The site to be bound on this gamma carbonic anhydrase family protein posed a problem of mixed chemistry. Its loops and helical stretch carried acidic and basic side chains close together, with a tyrosine, a methionine and a leucine among them. Charged groups are comfortable in water, so a binder that covers them has to make up for the solvent it displaces.

The target sequence: MVQSENIYKFHESIPKLGEDVFLAPGSKIIGDVFIGSNSSIWYNCVLRGDVNFIRVGSNTNIQDGTVVHVSSNGFSATGGGGAPTQIGDNVTIGHNATIHACTINNYSLIGMGAIVLDGAVINEMSFIAAGALVTPKTIVKEEELWAGNPAKYIRKINDKEKKLLLNTPQIYSNLRKQFLKK

The starting binder, an antibody Fv: VH: EVQLLESGGGLVQPGGSLRLSCAASGFTFGNYLMSWVRQAPGKGLEWVSSIILDDSLIYYADSVKGRFTISRDNSKNTLYLQMNSLRAEDTAVYYCARLPYVTLDDDDYEDVWGQGTTVTVSS VL: QAVLTQPASLSASPGASASLTCTLRSGINVGDDSIYWYQQKPGSPPQYLLRYQSDSEKQQGSGVPSRFSGSKDASANAGILLISGLQSEDEADYYCMISESRRGVFGGGTKLTVL

Here is the predicted structure of the unmutated complex.
Amino acid sequence: MVQSENIYKFHESIPKLGEDVFLAPGSKIIGDVFIGSNSSIWYNCVLRGDVNFIRVGSNTNIQDGTVVHVSSNGFSATGGGGAPTQIGDNVTIGHNATIHACTINNYSLIGMGAIVLDGAVINEMSFIAAGALVTPKTIVKEEELWAGNPAKYIRKINDKEKKLLLNTPQIYSNLRKQFLKK
Amino acid sequence: EVQLLESGGGLVQPGGSLRLSCAASGFTFGNYLMSWVRQAPGKGLEWVSSIILDDSLIYYADSVKGRFTISRDNSKNTLYLQMNSLRAEDTAVYYCARLPYVTLDDDDYEDVWGQGTTVTVSS
Amino acid sequence: QAVLTQPASLSASPGASASLTCTLRSGINVGDDSIYWYQQKPGSPPQYLLRYQSDSEKQQGSGVPSRFSGSKDASANAGILLISGLQSEDEADYYCMISESRRGVFGGGTKLTVL
Repeated sequence: MVQSENIYKFHESIPKLGEDVFLAPGSKIIGDVFIGSNSSIWYNCVLRGDVNFIRVGSNTNIQDGTVVHVSSNGFSATGGGGAPTQIGDNVTIGHNATIHACTINNYSLIGMGAIVLDGAVINEMSFIAAGALVTPKTIVKEEELWAGNPAKYIRKINDKEKKLLLNTPQIYSNLRKQFLKK
Repeated sequence: EVQLLESGGGLVQPGGSLRLSCAASGFTFGNYLMSWVRQAPGKGLEWVSSIILDDSLIYYADSVKGRFTISRDNSKNTLYLQMNSLRAEDTAVYYCARLPYVTLDDDDYEDVWGQGTTVTVSS
Repeated sequence: QAVLTQPASLSASPGASASLTCTLRSGINVGDDSIYWYQQKPGSPPQYLLRYQSDSEKQQGSGVPSRFSGSKDASANAGILLISGLQSEDEADYYCMISESRRGVFGGGTKLTVL
């Protein structure tokens, strides 16, 4: 695994990784970024912590093509102050998502192609459907399913969805081990 | 078969600390949400705290936030409740419970409750 | 602001039926939550009776007689525990519970007296 081709310094900030983190080829991690142990960043993802910081917890999977960025004063989609991006433990972020200056809490799932914008808060065990647009400052409460453009509350997640949210981090944790060849 | 056994209750002065333990047997402890529920003398049931699978999902009732800490040791099949800054209103029987929630092992499972351990906070 | 509201007491005659209600506060839809019911006799821990989400998604506790059943009244935003053919041993405290964001939320309990 070639870690140096994935890691980029910005000013005095160098990304830091916990133990056994998998960075797939083509992923780019820039600047003030921390990624907790056993997390996986899949092919062609970009995590750019330049004008603010990015924090990613442990056992989190960020799937192919996802872009994670932050905002500073004057560049926020809300027209206000900047915000970092904070992603918790055991979070699943599907393919080609856009995660921008928001908070995503533990055991949540962000569907493929979803967009989560500045100041949004995705609380624990929440399910953002594929392709959903979560508008700025939107608060998604615990165990809620949100979908659509703009995303709206649909219902509480059901038992099958709960099992999916609880299981997927472990599935990806095991899969990354195969790619690490330890 | 499935059993939960609480221990660690006792008499303590206000402001004191106490640690409750709950030994679990008869099921795969690490795959289940575990909870503490208390009942003051002559009162109803009050949920205190829950921990799901690991330390990433822990919840407390507002009445105990900042004073109580729930934890689990899955290798020892044991649930803990560290109670600090105890108050008279914390006087209750404390139950260890496997309350309903989705598990990784089985579909629907039944609740399991221990026999309870008594905590008395009195000067 | 109580999340679940139960009447403090209810009386009924042997052989009759008792209908125990568990009303959810405004903002929580009874249709979205499984309602759990527990029986507690003096000096004992609570005992699981049953769970009701819908007629196709429900569970009777092990050893719980079929005369205990659950339902919902959507117009009242309430869960219902029906006990038919009341027996003297059914005299107990009854609690409802929901899992509100993985927080066990109990009602205040109903003391059922069988006279």

Structures and outcomes alike were computed rather than measured, so everything said here about binding is a prediction. Heavy and light chain residues carry the prefixes H: and L:, and target residues carry none. Numbering runs sequentially along each chain and follows no antibody scheme.

In the starting model, CDR-H2 lay against Y107 and its neighbors, with H:L57 resting on Y107, E124 and M125. CDR-H3 followed the helical stretch, placing H:V102 against D159, K162 and K163, and H:L104 against L166 and N167, while H:Y101 hydrogen-bonded to E143. CDR-L3 paired its charges with E142, E143 and K156. Each round was compared with the working design, meaning the best one up to that point.

Round 1 tried H:Y101→W in CDR-H3, and the calculation disfavored it. The tyrosine had lain against K162 while bonding to E143, whereas the tryptophan variant could not be placed reliably. An indole is bulkier than a phenol and has no hydroxyl, so it may have fitted poorly in this version of the loop. The tyrosine stayed.

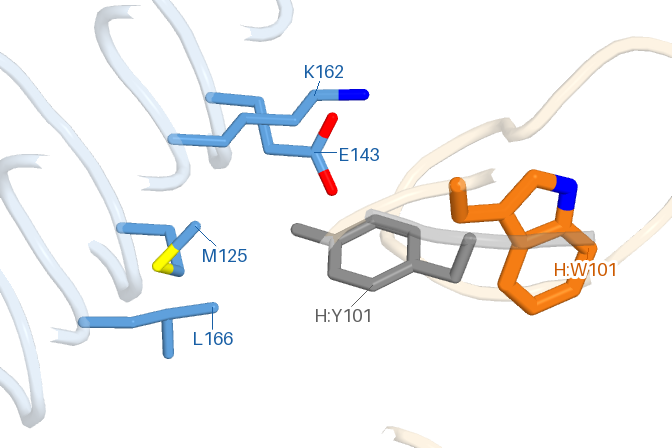
H:Y101→W beside M125, E143, K162 and L166, with the old side chain in gray, the new one in orange and target residues in blue. Only one of the repeated predictions is pictured each time, with dashes for its possible hydrogen bonds; the text goes by what most predictions agree on, which may be fewer bonds.

With H:I52→L in round 2, computed binding went up. This CDR-H2 isoleucine had made no consistent contact with the target. Leucine just grazed L166, and H:Y101 now also leaned on E143. Moving the side chain's branch one carbon outward perhaps let the loops settle more comfortably, since so faint a touch seemed too little by itself. This became the working design.

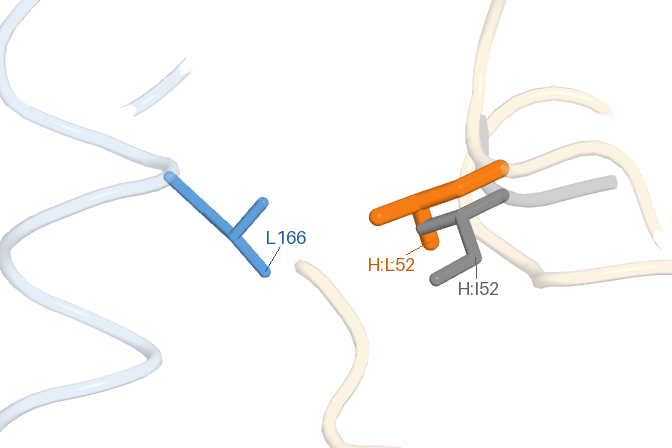
H:I52→L, shown with target residue L166.

Round 3 combined H:V102→D/H:D107→I in CDR-H3 and was predicted to be strongly deleterious. The valine had sat against D159, K162 and K163, and in the working design H:D107 formed a salt bridge with K163. No dependable arrangement emerged for the variant. Putting a carboxylate next to D159 and removing the partner of K163 were both plausible costs, but their effects could not be separated. Neither replacement was kept.

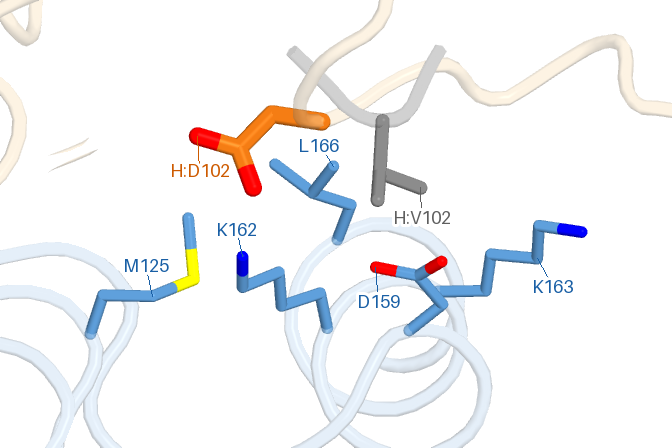
H:V102→D among M125, D159, K162, K163 and L166.

In round 4, L:S101→H/L:R103→K in CDR-L3 sent computed binding sharply down. Both original residues had engaged E142, the serine by close contact and the arginine through a salt bridge, and the altered Fv had no well-defined position on the target. Histidine might have crowded a spot suited to a small residue, or lysine might have missed the geometry of the guanidinium despite keeping its charge. The pair was discarded.

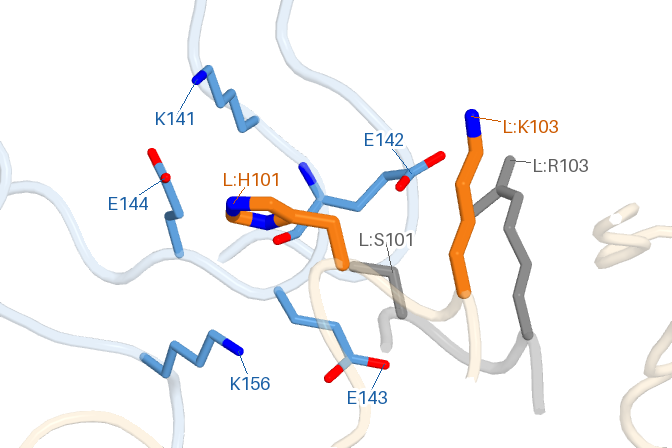
L:S101→H/L:R103→K near K141, E142, E143, E144 and K156.

Round 5 introduced H:Y59→K/H:D105→G, which the calculation favored. In CDR-H2, the tyrosine had only brushed E124 and E142, whereas lysine formed salt bridges with both. A flexible cation was a natural match for neighboring carboxylates. Position H:105, in CDR-H3, made no lasting contact as either residue, although glycine could have mattered by loosening the loop or removing a charge. H:L52 also closed onto L166, while L:R102 lost its packing against M125 and E143. The lysine offered the more visible explanation, but this round did not isolate it. Both replacements were carried forward.

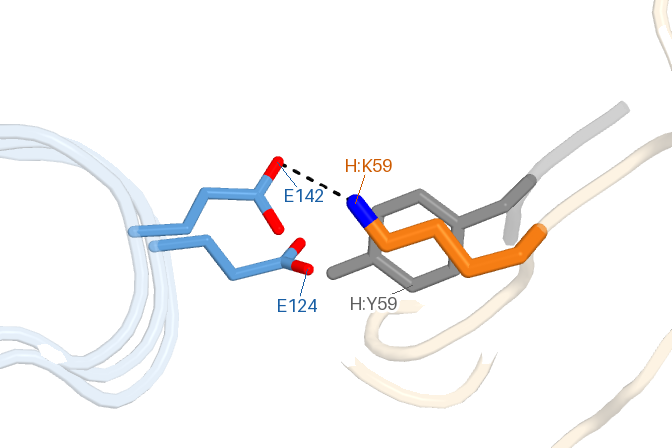
H:Y59→K with the target's E124 and E142.

H:V102→K/L:R102→H, in round 6, was predicted to be very harmful. The heavy chain valine had still occupied its place on the helix, and the light chain arginine by then bridged to E124 and E143. The variant's binding mode was left uncertain. A lysine at H:102 might have reached D159, but it would also have faced K162 and K163. Histidine, shorter and mostly uncharged, was unlikely to reproduce the arginine's ion pairs. Either could have been responsible, and the working design stood.

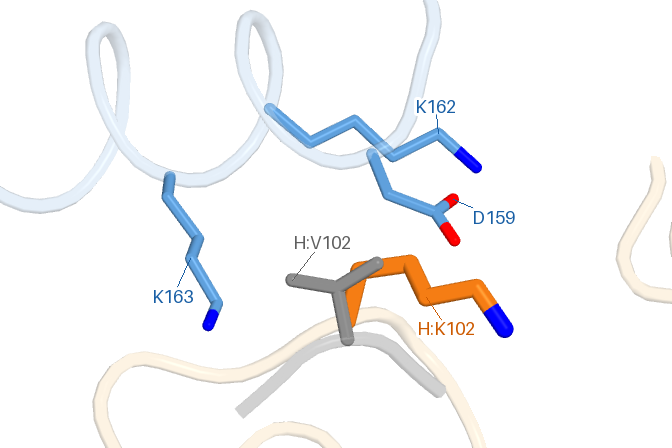
H:V102→K alongside D159, K162 and K163.

Round 7 made the conservative replacement H:L53→M in CDR-H2, and it was predicted to be neutral. Leucine had nestled against Y107 and L166, and methionine only skimmed them. That looser fit carried no evident penalty, which suggested that snug packing here contributed little. Leucine was retained.

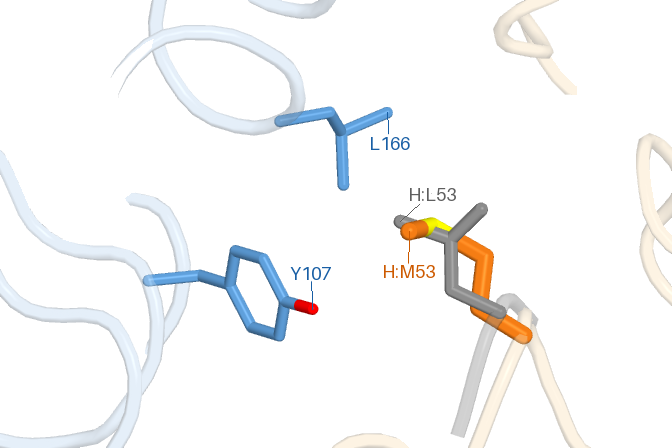
H:L53→M next to Y107 and L166.

Computed binding fell steeply in round 8, with H:K59→Y/H:Y101→F. The reversion removed the charge that had paired with E124 and E142. Phenylalanine preserved the ring that had lain on K162 but lacked the hydroxyl to bond with E143. Polar contacts to the acidic loops were thus presumably lost in both places, though no trustworthy structure was obtained to show it, and the blame could not be divided. Both replacements were dropped.

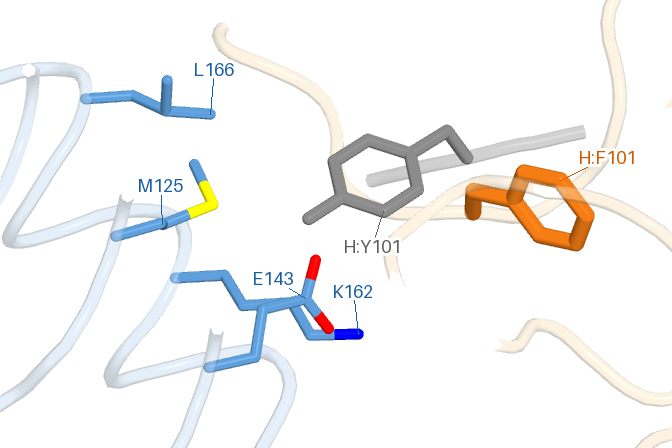
H:Y101→F surrounded by M125, E143, K162 and L166.

Round 9 tested H:P100→Y in CDR-H3, a replacement predicted to be beneficial. Proline had had no stable contact with the target. Tyrosine reached D159 with a hydrogen bond, and H:L104 regained contact with N167 further along the helix. The gain probably reflected the new donor for an acidic side chain, and releasing proline's backbone restraint may also have helped the loop follow the surface. H:Y100 joined the working design.

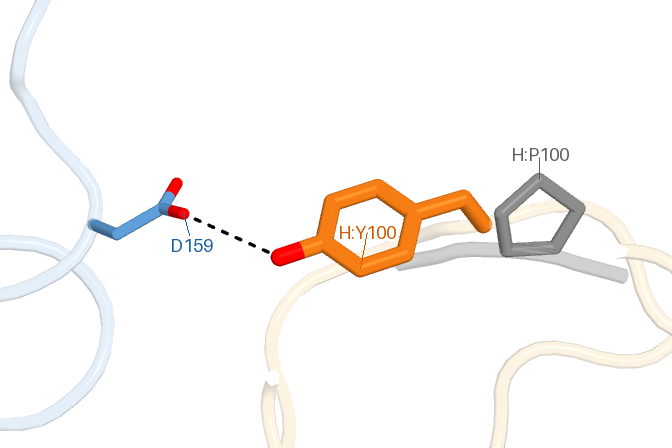
H:P100→Y, shown with target residue D159.

The calculation strongly disfavored round 10, H:S56→A/H:K59→Y, both in CDR-H2. Serine had been in glancing contact with N106, Y107 and E124, and alanine kept only a light touch on Y107. At H:59, the salt bridges to E124 and E142 gave way to a marginal contact with E124. The changes extended into CDR-H3, where H:Y100 lost its bond to D159 and H:Y101 lost both its bond to E143 and its packing on K162. New light chain contacts, from L:D32 to K156 and from L:R102 to M125 and E142, evidently did not compensate. The variant was set aside.

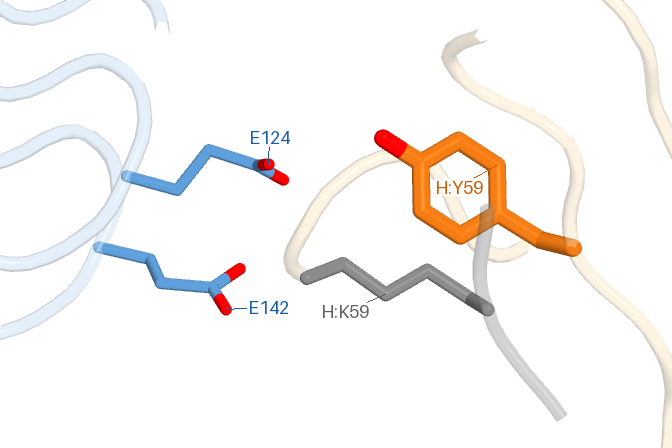
H:K59→Y with the target's E124 and E142.

Round 11 took H:S56→A alone, and it was predicted to be harmless. Alanine grazed N106, Y107 and E124 just as serine had, so the hydroxyl appeared dispensable. This pointed to the loss of H:K59 as the main cause of the drop in round 10, and it supported the lysine as the likely source of the gain in round 5. With no advantage to alanine, serine stayed.

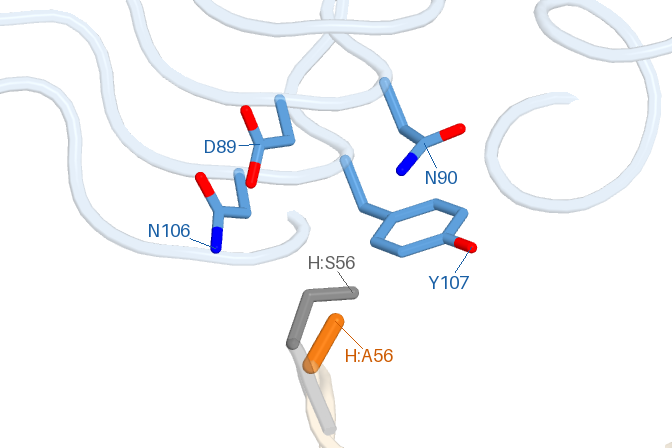
H:S56→A near D89, N90, N106 and Y107.

H:V102→Y, in round 12, left computed binding about level. Where valine had covered D159, K162 and K163, the larger ring lay against M125, E143 and K162 and hydrogen-bonded to E143. L:D32 picked up contacts with Y153 and K156, and L:D33 formed a salt bridge with K156. In exchange, H:K59 lost its bridge to E124, and H:Y100 and H:Y101 lost their hydrogen bonds. The position could therefore accept a large uncharged residue, but the gains and losses seemed to cancel. The working design kept valine.

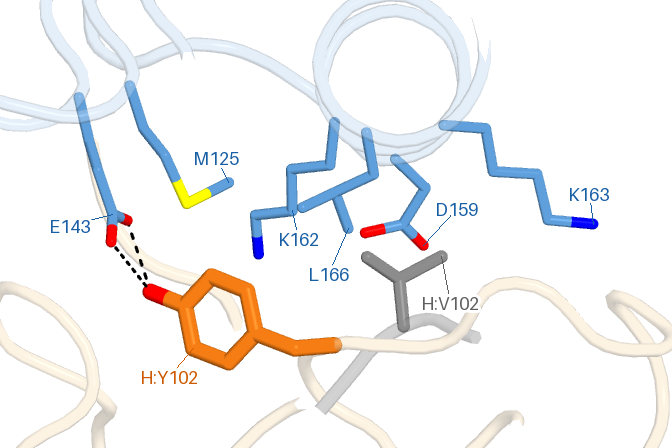
H:V102→Y among M125, E143, D159, K162, K163 and L166.

Round 13 paired H:L53→Y/H:K59→R, and computed binding went far down. Leucine had been resting on Y107, whereas tyrosine made only tenuous contact with Y107 and L166. Arginine preserved the salt bridges to E124 and E142. These contacts did not explain so large a fall, especially since methionine had loosened H:53 without cost. The rigid ring or the broader guanidinium might have been hard to accommodate, but neither was tested alone, and neither was adopted.

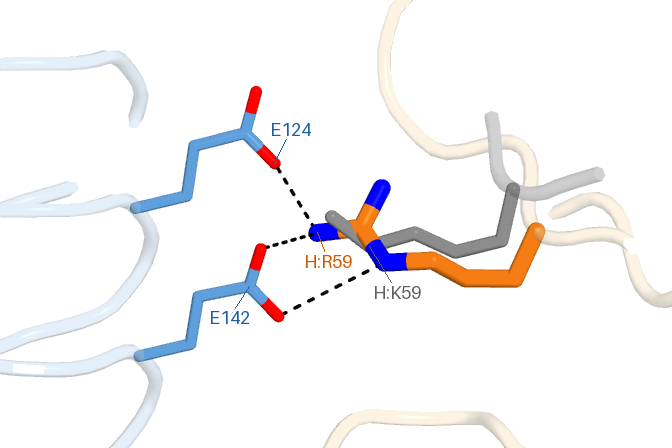
H:K59→R beside E124 and E142.

In round 14, H:S56→Q/H:Y101→W was predicted to be neutral. Glutamine exchanged the serine's faint contacts for a hydrogen bond to N90. Tryptophan stayed against E143 and K162 but gave up the hydrogen bond to E143, while L:D32 gained a bond to Y153 and contact with K156. The same tryptophan had been disfavored in round 1, so its effect apparently depended on context. The glutamine may have offset a loss, or the replacements adopted since then may have made the interface more tolerant. The working design was unchanged.

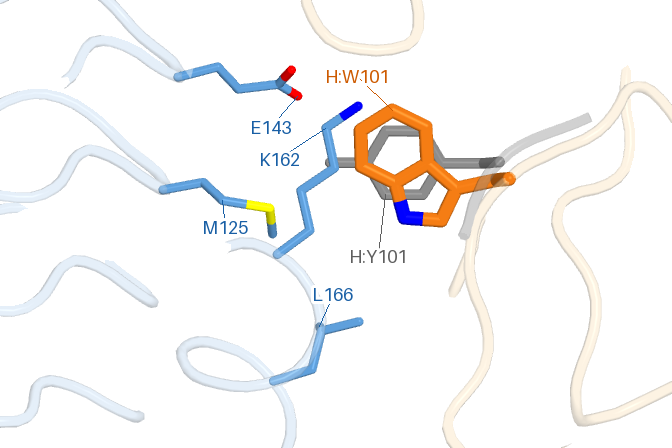
H:Y101→W with M125, E143, K162 and L166.

Round 15 placed L:S34→Q in CDR-L1, and the calculation was indifferent to it. Neither side chain engaged the target in any sustained way. H:L53 lost its packing on Y107 without apparent cost, consistent with the modest role suggested by round 7. The replacement was not kept.

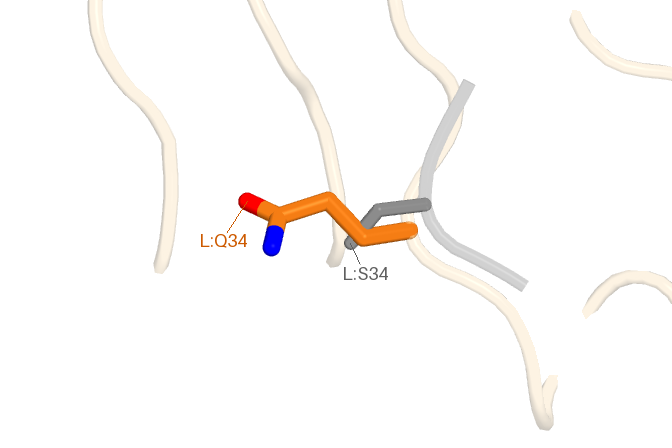
L:S34→Q, with no target residue near enough to be drawn.

The best design overall was the one reached in round 9, carrying H:I52→L/H:Y59→K/H:P100→Y/H:D105→G with the light chain unaltered. Its computed binding was far above that of the starting Fv, and its interface was modelled with confidence.

The final sequences: VH: EVQLLESGGGLVQPGGSLRLSCAASGFTFGNYLMSWVRQAPGKGLEWVSSILLDDSLIKYADSVKGRFTISRDNSKNTLYLQMNSLRAEDTAVYYCARLYYVTLGDDDYEDVWGQGTTVTVSS VL: QAVLTQPASLSASPGASASLTCTLRSGINVGDDSIYWYQQKPGSPPQYLLRYQSDSEKQQGSGVPSRFSGSKDASANAGILLISGLQSEDEADYYCMISESRRGVFGGGTKLTVL

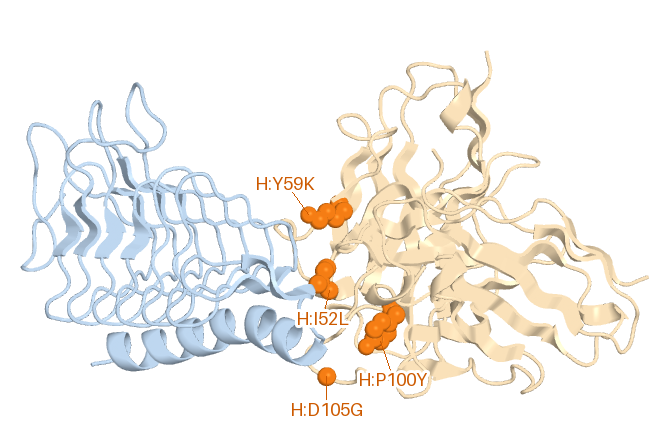
The whole final complex, with the target in pale blue, the binder in pale orange and the side chains that differ from the start as orange spheres.

For this target, the predictions favored positive charge facing the acidic loops. The best-supported choice was lysine at H:59, bridging E124 and E142, where tyrosine served poorly. Arginine at L:102 paired with E124 and E143, and a small serine at L:101 fitted against E142, though neither was tested alone. Along the helix, the preferred CDR-H3 offered tyrosine at H:100 to D159, an aromatic ring at H:101 to E143 and K162 (most dependably tyrosine), and an uncharged residue at H:102, with H:D107 answering K163. Leucines at H:52, H:53, H:57 and H:104 covered the nonpolar surfaces of Y107 and L166, while H:56 and L:34 tolerated the changes tried with no gain.

The predictions argued most clearly against removing the cation at H:59. They also counseled caution over a charge of either sign at H:102, the loss of H:D107, disturbance of CDR-L3, and the assumption that lysine and arginine are interchangeable, although each of those warnings rested on paired replacements.